Mutating a nanobody against a Kazal-type protease inhibitor

The starting design is a nanobody (VHH) of 118 residues, modelled against a putative Kazal-type serine protease inhibitor from Rhodnius prolixus. Every structure and binding outcome here is computed, and none has been measured.

Target sequence: MKLSTSLFSITLVAAFLTVYMFDFGNAQCDGVCTADYTPVCGKRRSSGELRTFGNSCALTRENQCSSGEKWVLLRQGKC

Starting nanobody: QVQLVESGGGLVQAGGSLRLSCAASGSTGPMYQMGWYRQAPGKQRDFLAVIDIDGDTYYADSVKGRFTISRDNAKNTAYLQMNSLKVEDTAVYYCAAIGTGPNAKVYWGQGTQVTVSS

Predicted complex (target, then binder):
């Protein structure tokens, strides 16, 4: 007795699509920034803490993926 | 190629108001963060205000209560409403924006002059 290839393929594709759609939001947090060093100085909103990020992607990733208070672009370059 | 163009600067009397605009072009979507900065002659560029893609804002203490940042994501444009202007607000005003994605960059506008006369 053979399992229907058409029905099996449809369910597998649907499962892959749902997994891809579910993981799409997490890809930005799991992604890597480019390796370029174009530093920016971030300022933490609540404390005023300064931090140098290796590039602006690193700053935006920290904001999007961390549960803490967000960082704002204070200036281009190191702090 | 992303470009930022500021507009709305000019000469205004102390106590007056101006509204600056910063339009981003060449991007396929809204900027992650847009902000305003200013530089008076002989001084470093100062942070003023920022608005992120979700509409959250943050202000420097020196302008809080007088300046309001806003954005229109459909137009990829940020605005700075400046009220109760003082002579000390005289500067070149710069827009900056951070794009999205793994190669996100900081983009700067050319600046627009604001002059406040007493």
């Amino acid at each position: 007795m053979k399992l229907s290839t058409s029905l099996f393929s449809i369910t597998l594709v649907a499962a892959f699509l749902t997994v891809y759609m579910f993981d799409f939001g997490n890809a930005q947090c799991d992604g890597v920034c480019t390796a370029d060093y174009t530093p920016v100085c971030g300022k933490r909103r609540s404390s005023g803490e300064l931090r140098t990020f290796g590039n602006s992607c690193a700053l935006t990733r920290e904001n999007q993926c961390s549960s803490g208070e967000k960082w704002v672009l204070l200036r281009q370059g190191k702090c | 190629q992303v470009q930022l163009v500021e507009s709305g600067g000019g000469l205004v009397q102390a106590g007056g108001s101006l509204r600056l605009s910063c339009a981003a072009s060449g991007s396929t979507g809204p900027m992650y963060q847009m902000g305003w900065y200013r530089q008076a002659p002989g001084k470093q560029r100062d942070f003023l205000a920022v608005i992120d893609i979700d509409g959250d804002t943050y202000y420097a203490d020196s302008v809080k209560g007088r300046f309001t940042i806003s954005r229109d994501n459909a137009k990829n444009t940020a605005y700075l409403q400046m009220n109760s202007l003082k002579v000390e607000d005289t500067a070149v005003y710069y827009c900056a924006a951070i794009g999205t994605g793994p190669n996100a960059k900081v983009y700067w506008g050319q600046g627009t002059q604001v002059t406040v006369s007493s």

Numbering is sequential along each chain and follows no antibody scheme. The nanobody's framework residues Tyr37, Phe47 and Trp108 meet a target strand carrying Val72, Leu73, Leu74 and Gln76. In CDR2, Asp52, Asp54 and Asp56 form salt bridges with target Lys70, and Asp52 also pairs with Arg45. CDR1 and CDR3 lie against a target helix bearing Ser56, Cys57, Thr60 and Gln64. All mutations are in the nanobody, and each round is built on and compared with the best design so far.

Round 1 makes Ala104Tyr in CDR3, and the design is predicted to bind better. Alanine touches target Cys57 and makes a backbone hydrogen bond to Ser56. Tyrosine keeps both, rests against Thr60 and hydrogen-bonds to Gln64. Covering more of the helix probably outweighs the contacts lost at nanobody Tyr32, Ile98 and Pro102. The mutation is kept.

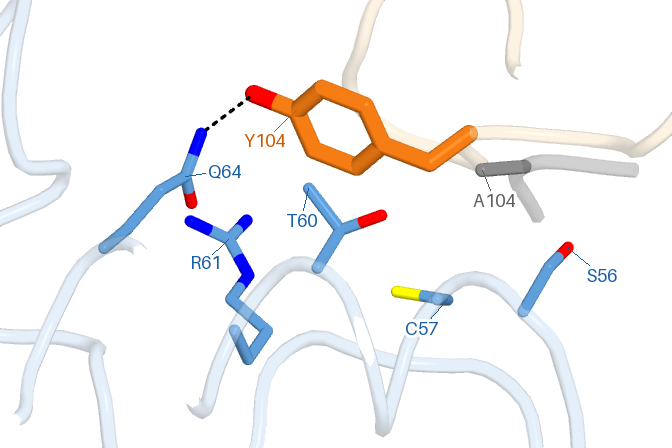
Ala104Tyr, with the old side chain in gray, the new one in orange, and target Ser56, Cys57, Thr60, Arg61 and Gln64 in blue. Only one of the repeated predictions is pictured each time, with dashes for its possible hydrogen bonds; only those that persist from model to model count as bonds in the text.

Round 2 tries Asp52Glu in CDR2, with about the same predicted binding. Aspartate only grazes target Lys70 in this model, and the longer glutamate, with the same charge, does no more. Asp52 stays.

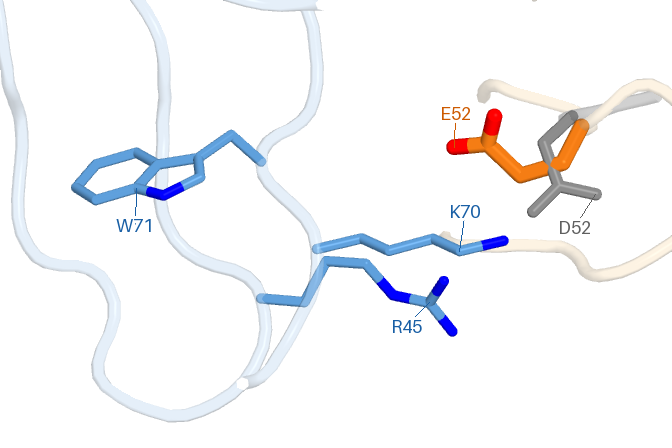
Asp52Glu beside target Arg45, Lys70 and Trp71.

Round 3 pairs Tyr32Thr with Gln33Met in CDR1, and the result is predicted to bind better. Threonine largely gives up tyrosine's contact with target Thr60. Methionine trades glutamine's hydrogen bond to the target Leu73 backbone for contact with Val72, while nanobody Val106 slips off Leu73. A nonpolar side chain may suit this greasy strand, but neither mutation is tested alone. Both are carried forward.

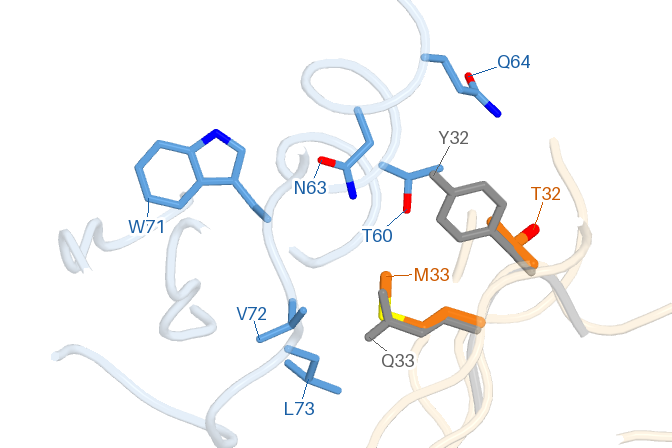
Tyr32Thr and Gln33Met with target Thr60, Gln64, Val72 and Leu73.

Round 4 tries Asp52Glu on this new background, and predicted binding is essentially unchanged. Aspartate brushes target Arg45 and Lys70, glutamate only Lys70. Nanobody Asp56 gains a salt bridge to Arg45 without evident benefit. The mutation is dropped.

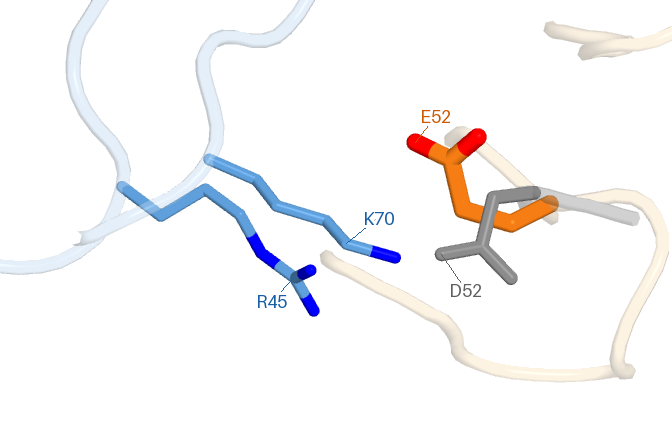
Asp52Glu near target Arg45 and Lys70.

Round 5 combines Asn103Leu and Tyr104Ser in CDR3, giving a design predicted to bind far worse. Leucine settles against target Thr34, which asparagine hardly reaches. Serine stays close to Ser56 and Cys57 but loses Thr60 and Gln64. The missing ring is a plausible cause, though the pair cannot be separated. Neither is kept.

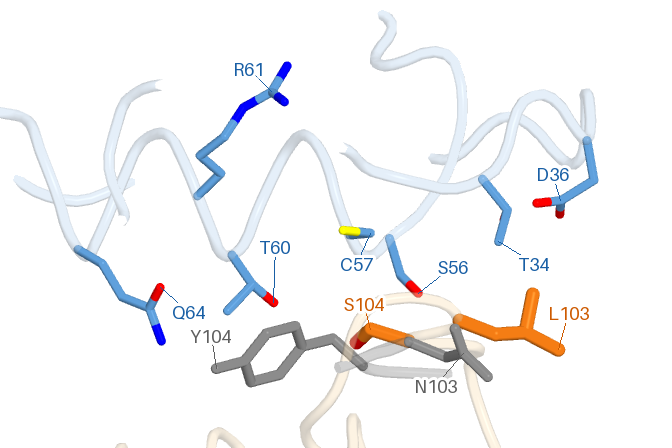
Asn103Leu and Tyr104Ser with target Thr34, Cys57, Thr60 and Gln64.

Round 6 makes Tyr58Asp in CDR2 and Tyr104Ala, and this design is predicted to bind far worse. Aspartate still lies against target Arg45 and Val72, as tyrosine does. Alanine retains only the backbone hydrogen bond to Ser56, so suspicion falls mainly on position 104. Both are discarded.

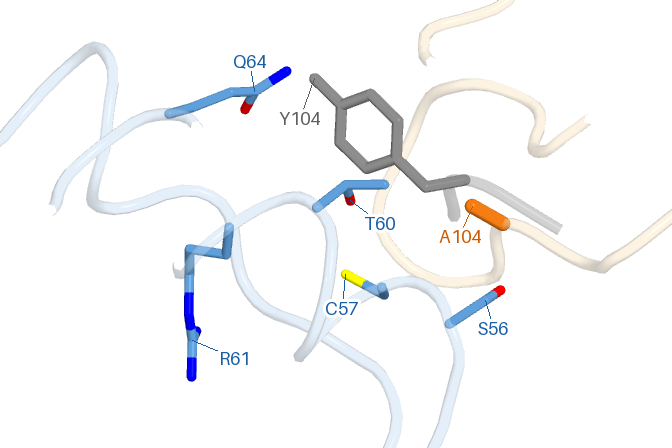
Tyr104Ala beside target Ser56, Cys57, Thr60 and Gln64.

In round 7, Pro102Ser in CDR3 is predicted to bind worse. Either residue only skims target Cys57, and contacts elsewhere show both gains and a loss, so they offer no clear explanation. Proline's rigidity may help shape the loop. Pro102 stays.

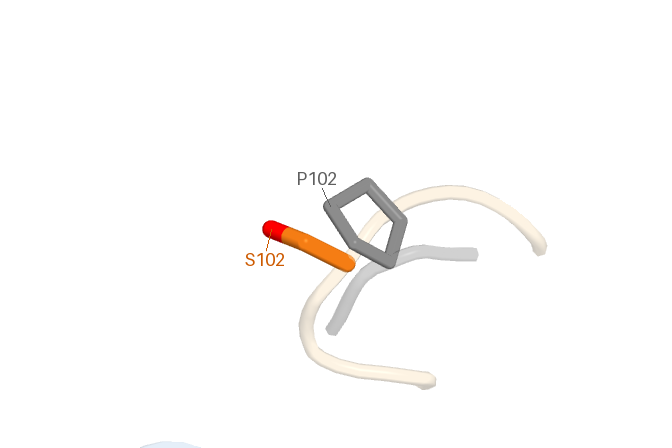
Pro102Ser, with no target residue near enough to be drawn.

Round 8 tests Tyr58Thr, which leaves predicted binding about level. Threonine keeps the contacts with target Arg45 and Val72 and adds a hydrogen bond to Arg45. A ring seems unnecessary here, but the swap offers no advantage and is not adopted.

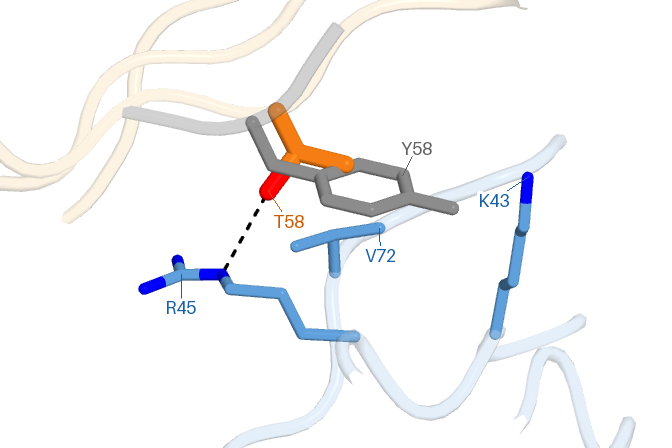
Tyr58Thr with target Lys43, Arg45 and Val72.

Round 9 makes Val106Leu in CDR3, and the design is predicted to bind better. Valine contributes a backbone hydrogen bond to target Ser56. Leucine preserves it and, being a carbon longer, also reaches Leu73. Nanobody Met33 now meets Leu73 too, and Asp56 pairs with Arg45. Fuller burial of the target's leucine is a likely reason for the gain. This becomes the best design so far.

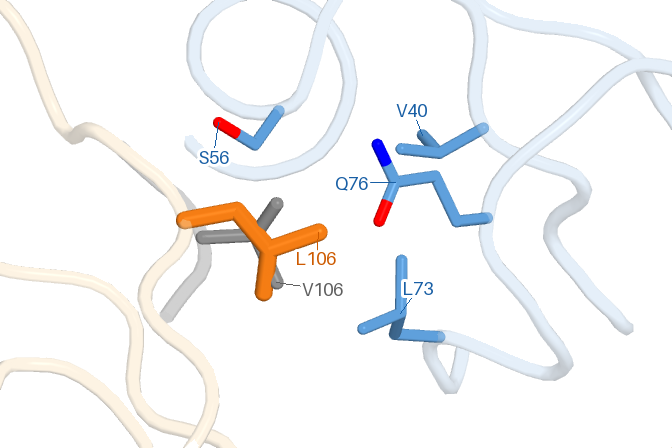
Val106Leu among target Val40, Ser56, Leu73 and Gln76.

Round 10 brings Ile98Val and Tyr104Phe, both in CDR3, with little change in predicted binding. The shorter valine loosens isoleucine's contact with target Ser56. Phenylalanine cannot hydrogen-bond to Gln64, but lies across Cys57, Thr60, Arg61 and Gln64. This suggests that the ring matters more than its hydroxyl, although the two mutations could offset each other. Neither is retained.

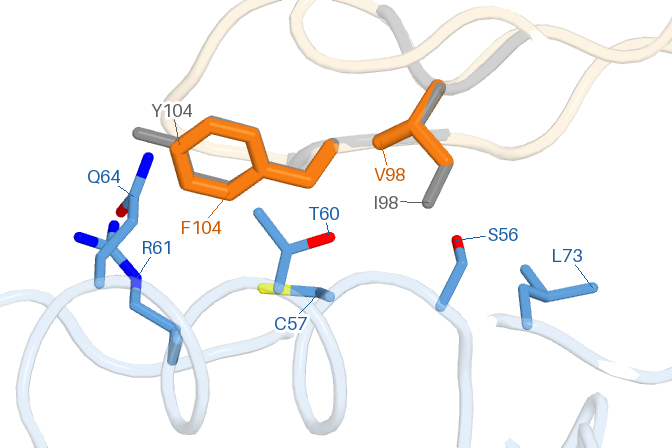
Ile98Val and Tyr104Phe with target Ser56, Thr60, Arg61, Gln64 and Leu73.

Round 11 joins Tyr58Glu to Pro102Ile, and the pair is predicted to bind worse. Glutamate keeps tyrosine's contacts and forms a salt bridge with target Arg45, but nanobody Asp56 loses its own. Isoleucine, like proline, scarcely meets Cys57. Losing the proline may again be the cost, though this round cannot isolate it. Both are dropped.

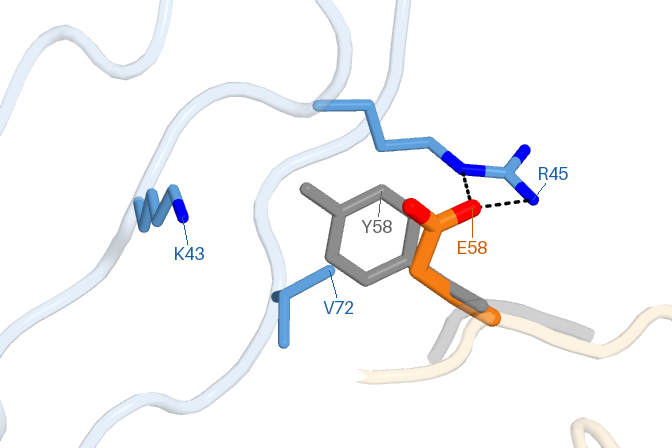
Tyr58Glu near target Lys43, Arg45 and Val72.

Round 12 tries Asp52Tyr, which is predicted to bind about as well as the best design so far. Aspartate's salt bridge with target Lys70 gives way to a ring resting on that lysine and a hydrogen bond to the Trp71 backbone. Nanobody Asp54 takes up a salt bridge to Lys70, perhaps compensating. Asp52 remains.

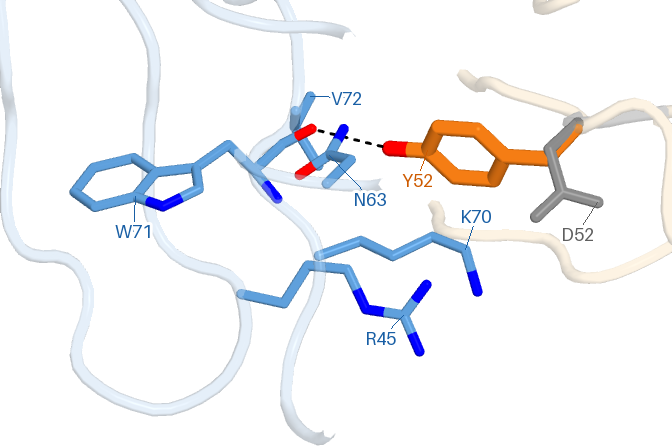
Asp52Tyr with target Arg45, Lys70, Trp71 and Val72.

In round 13, Lys105Gly in CDR3 is predicted to bind far worse. Neither residue has more than a glancing contact with target Ser56, but the neighboring Tyr104 loses its hydrogen bond to Ser56 and its contact with Thr60. Glycine's flexibility may unsettle the loop that positions the ring. Lys105 stays.

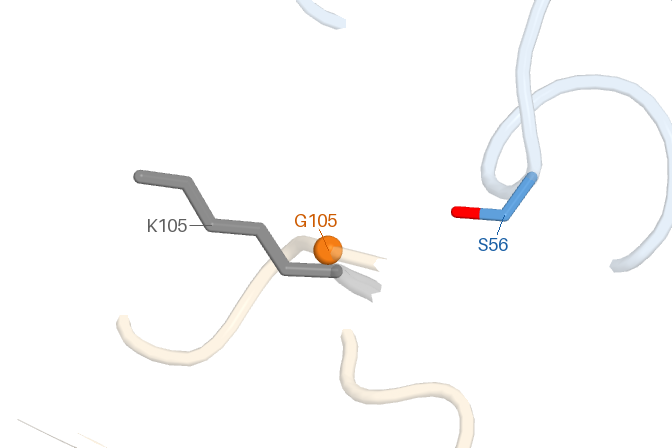
Lys105Gly next to target Ser56.

Round 14 makes Tyr104Gln, and the design is predicted to bind worse. Glutamine holds on to target Ser56 and Cys57 and hydrogen-bonds to Thr60, but loses Gln64. A slim polar side chain seems to replace the broad ring only in part. It is not kept.

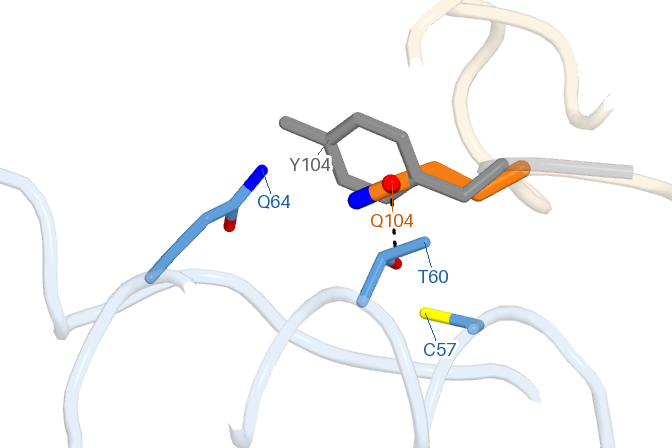
Tyr104Gln against target Cys57, Thr60 and Gln64.

Round 15 combines Thr28Ile in CDR1 with Tyr104Ala, and the result is predicted to bind far worse. Position 28 makes no lasting target contact with either side chain. Alanine keeps target Ser56 and Cys57 but gives up Thr60 and Gln64, making it the likelier cause. Both are discarded.

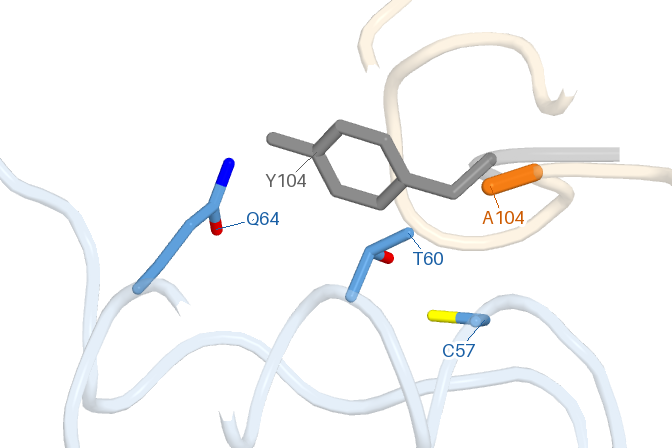
Tyr104Ala with target Cys57, Thr60 and Gln64.

Round 16 tests Tyr104Gly, which is predicted to bind far worse. Glycine makes backbone hydrogen bonds to target Ser56 and Cys57 but has no side chain to cover the helix. Nanobody Thr32 and Ile98 gain contact with Thr60, apparently without making up the loss. Tyr104 stays.

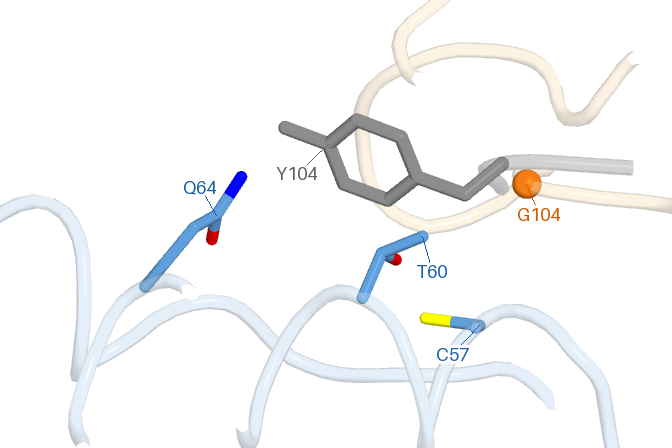
Tyr104Gly beside target Cys57, Thr60 and Gln64.

Round 17 makes Tyr104Ala alone, and it is predicted to bind far worse. Alanine keeps target Ser56 and adds a backbone hydrogen bond to Cys57, yet loses Thr60 and Gln64. This mutation is thus enough by itself to produce a drop like those in rounds 6 and 15. It is not adopted.

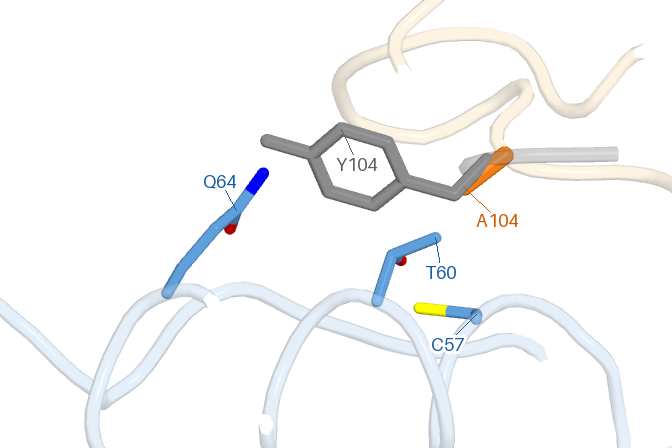
Tyr104Ala near target Cys57, Thr60 and Gln64.

The best design overall comes from round 9 and carries Tyr32Thr, Gln33Met, Ala104Tyr and Val106Leu. It is predicted to bind far better than the start, and its interface is modelled with confidence.

Final nanobody: QVQLVESGGGLVQAGGSLRLSCAASGSTGPMTMMGWYRQAPGKQRDFLAVIDIDGDTYYADSVKGRFTISRDNAKNTAYLQMNSLKVEDTAVYYCAAIGTGPNYKLYWGQGTQVTVSS

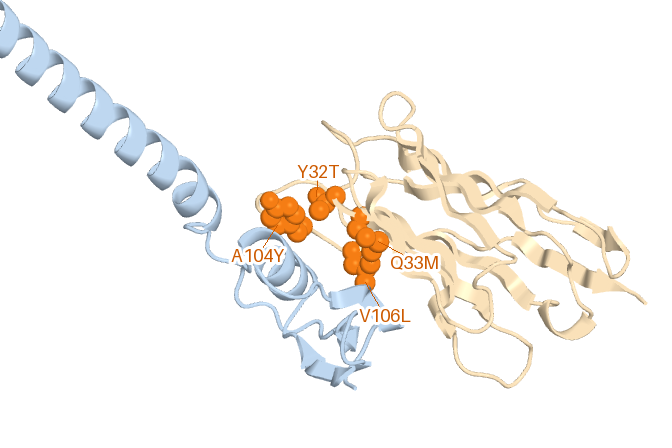
The final complex, with the target in pale blue, the nanobody in pale orange and the side chains that differ from the start as orange spheres.

Against this target, the predictions most clearly favor an aromatic ring at nanobody position 104, covering the helix at Cys57, Thr60 and Gln64. Tyrosine has the best support, and phenylalanine looks tolerated. They also favor nonpolar contact with target Leu73, supplied by Leu106 and by Met33, whose benefit is seen only together with Thr32. Nanobody Tyr37, Phe47, Val50 and Trp108 line the same strand but are never varied.

Near target Arg45 and Lys70, the predictions are more permissive. Nanobody Asp52 and Asp56 supply salt bridges, yet position 52 accepts glutamate or tyrosine and position 58 accepts threonine, all without gain. What the predictions disfavor is a small residue or glutamine at 104, glycine at 105 and replacement of Pro102. The last two hardly touch the target, which suggests that preserving the shape of CDR3 matters alongside its direct contacts.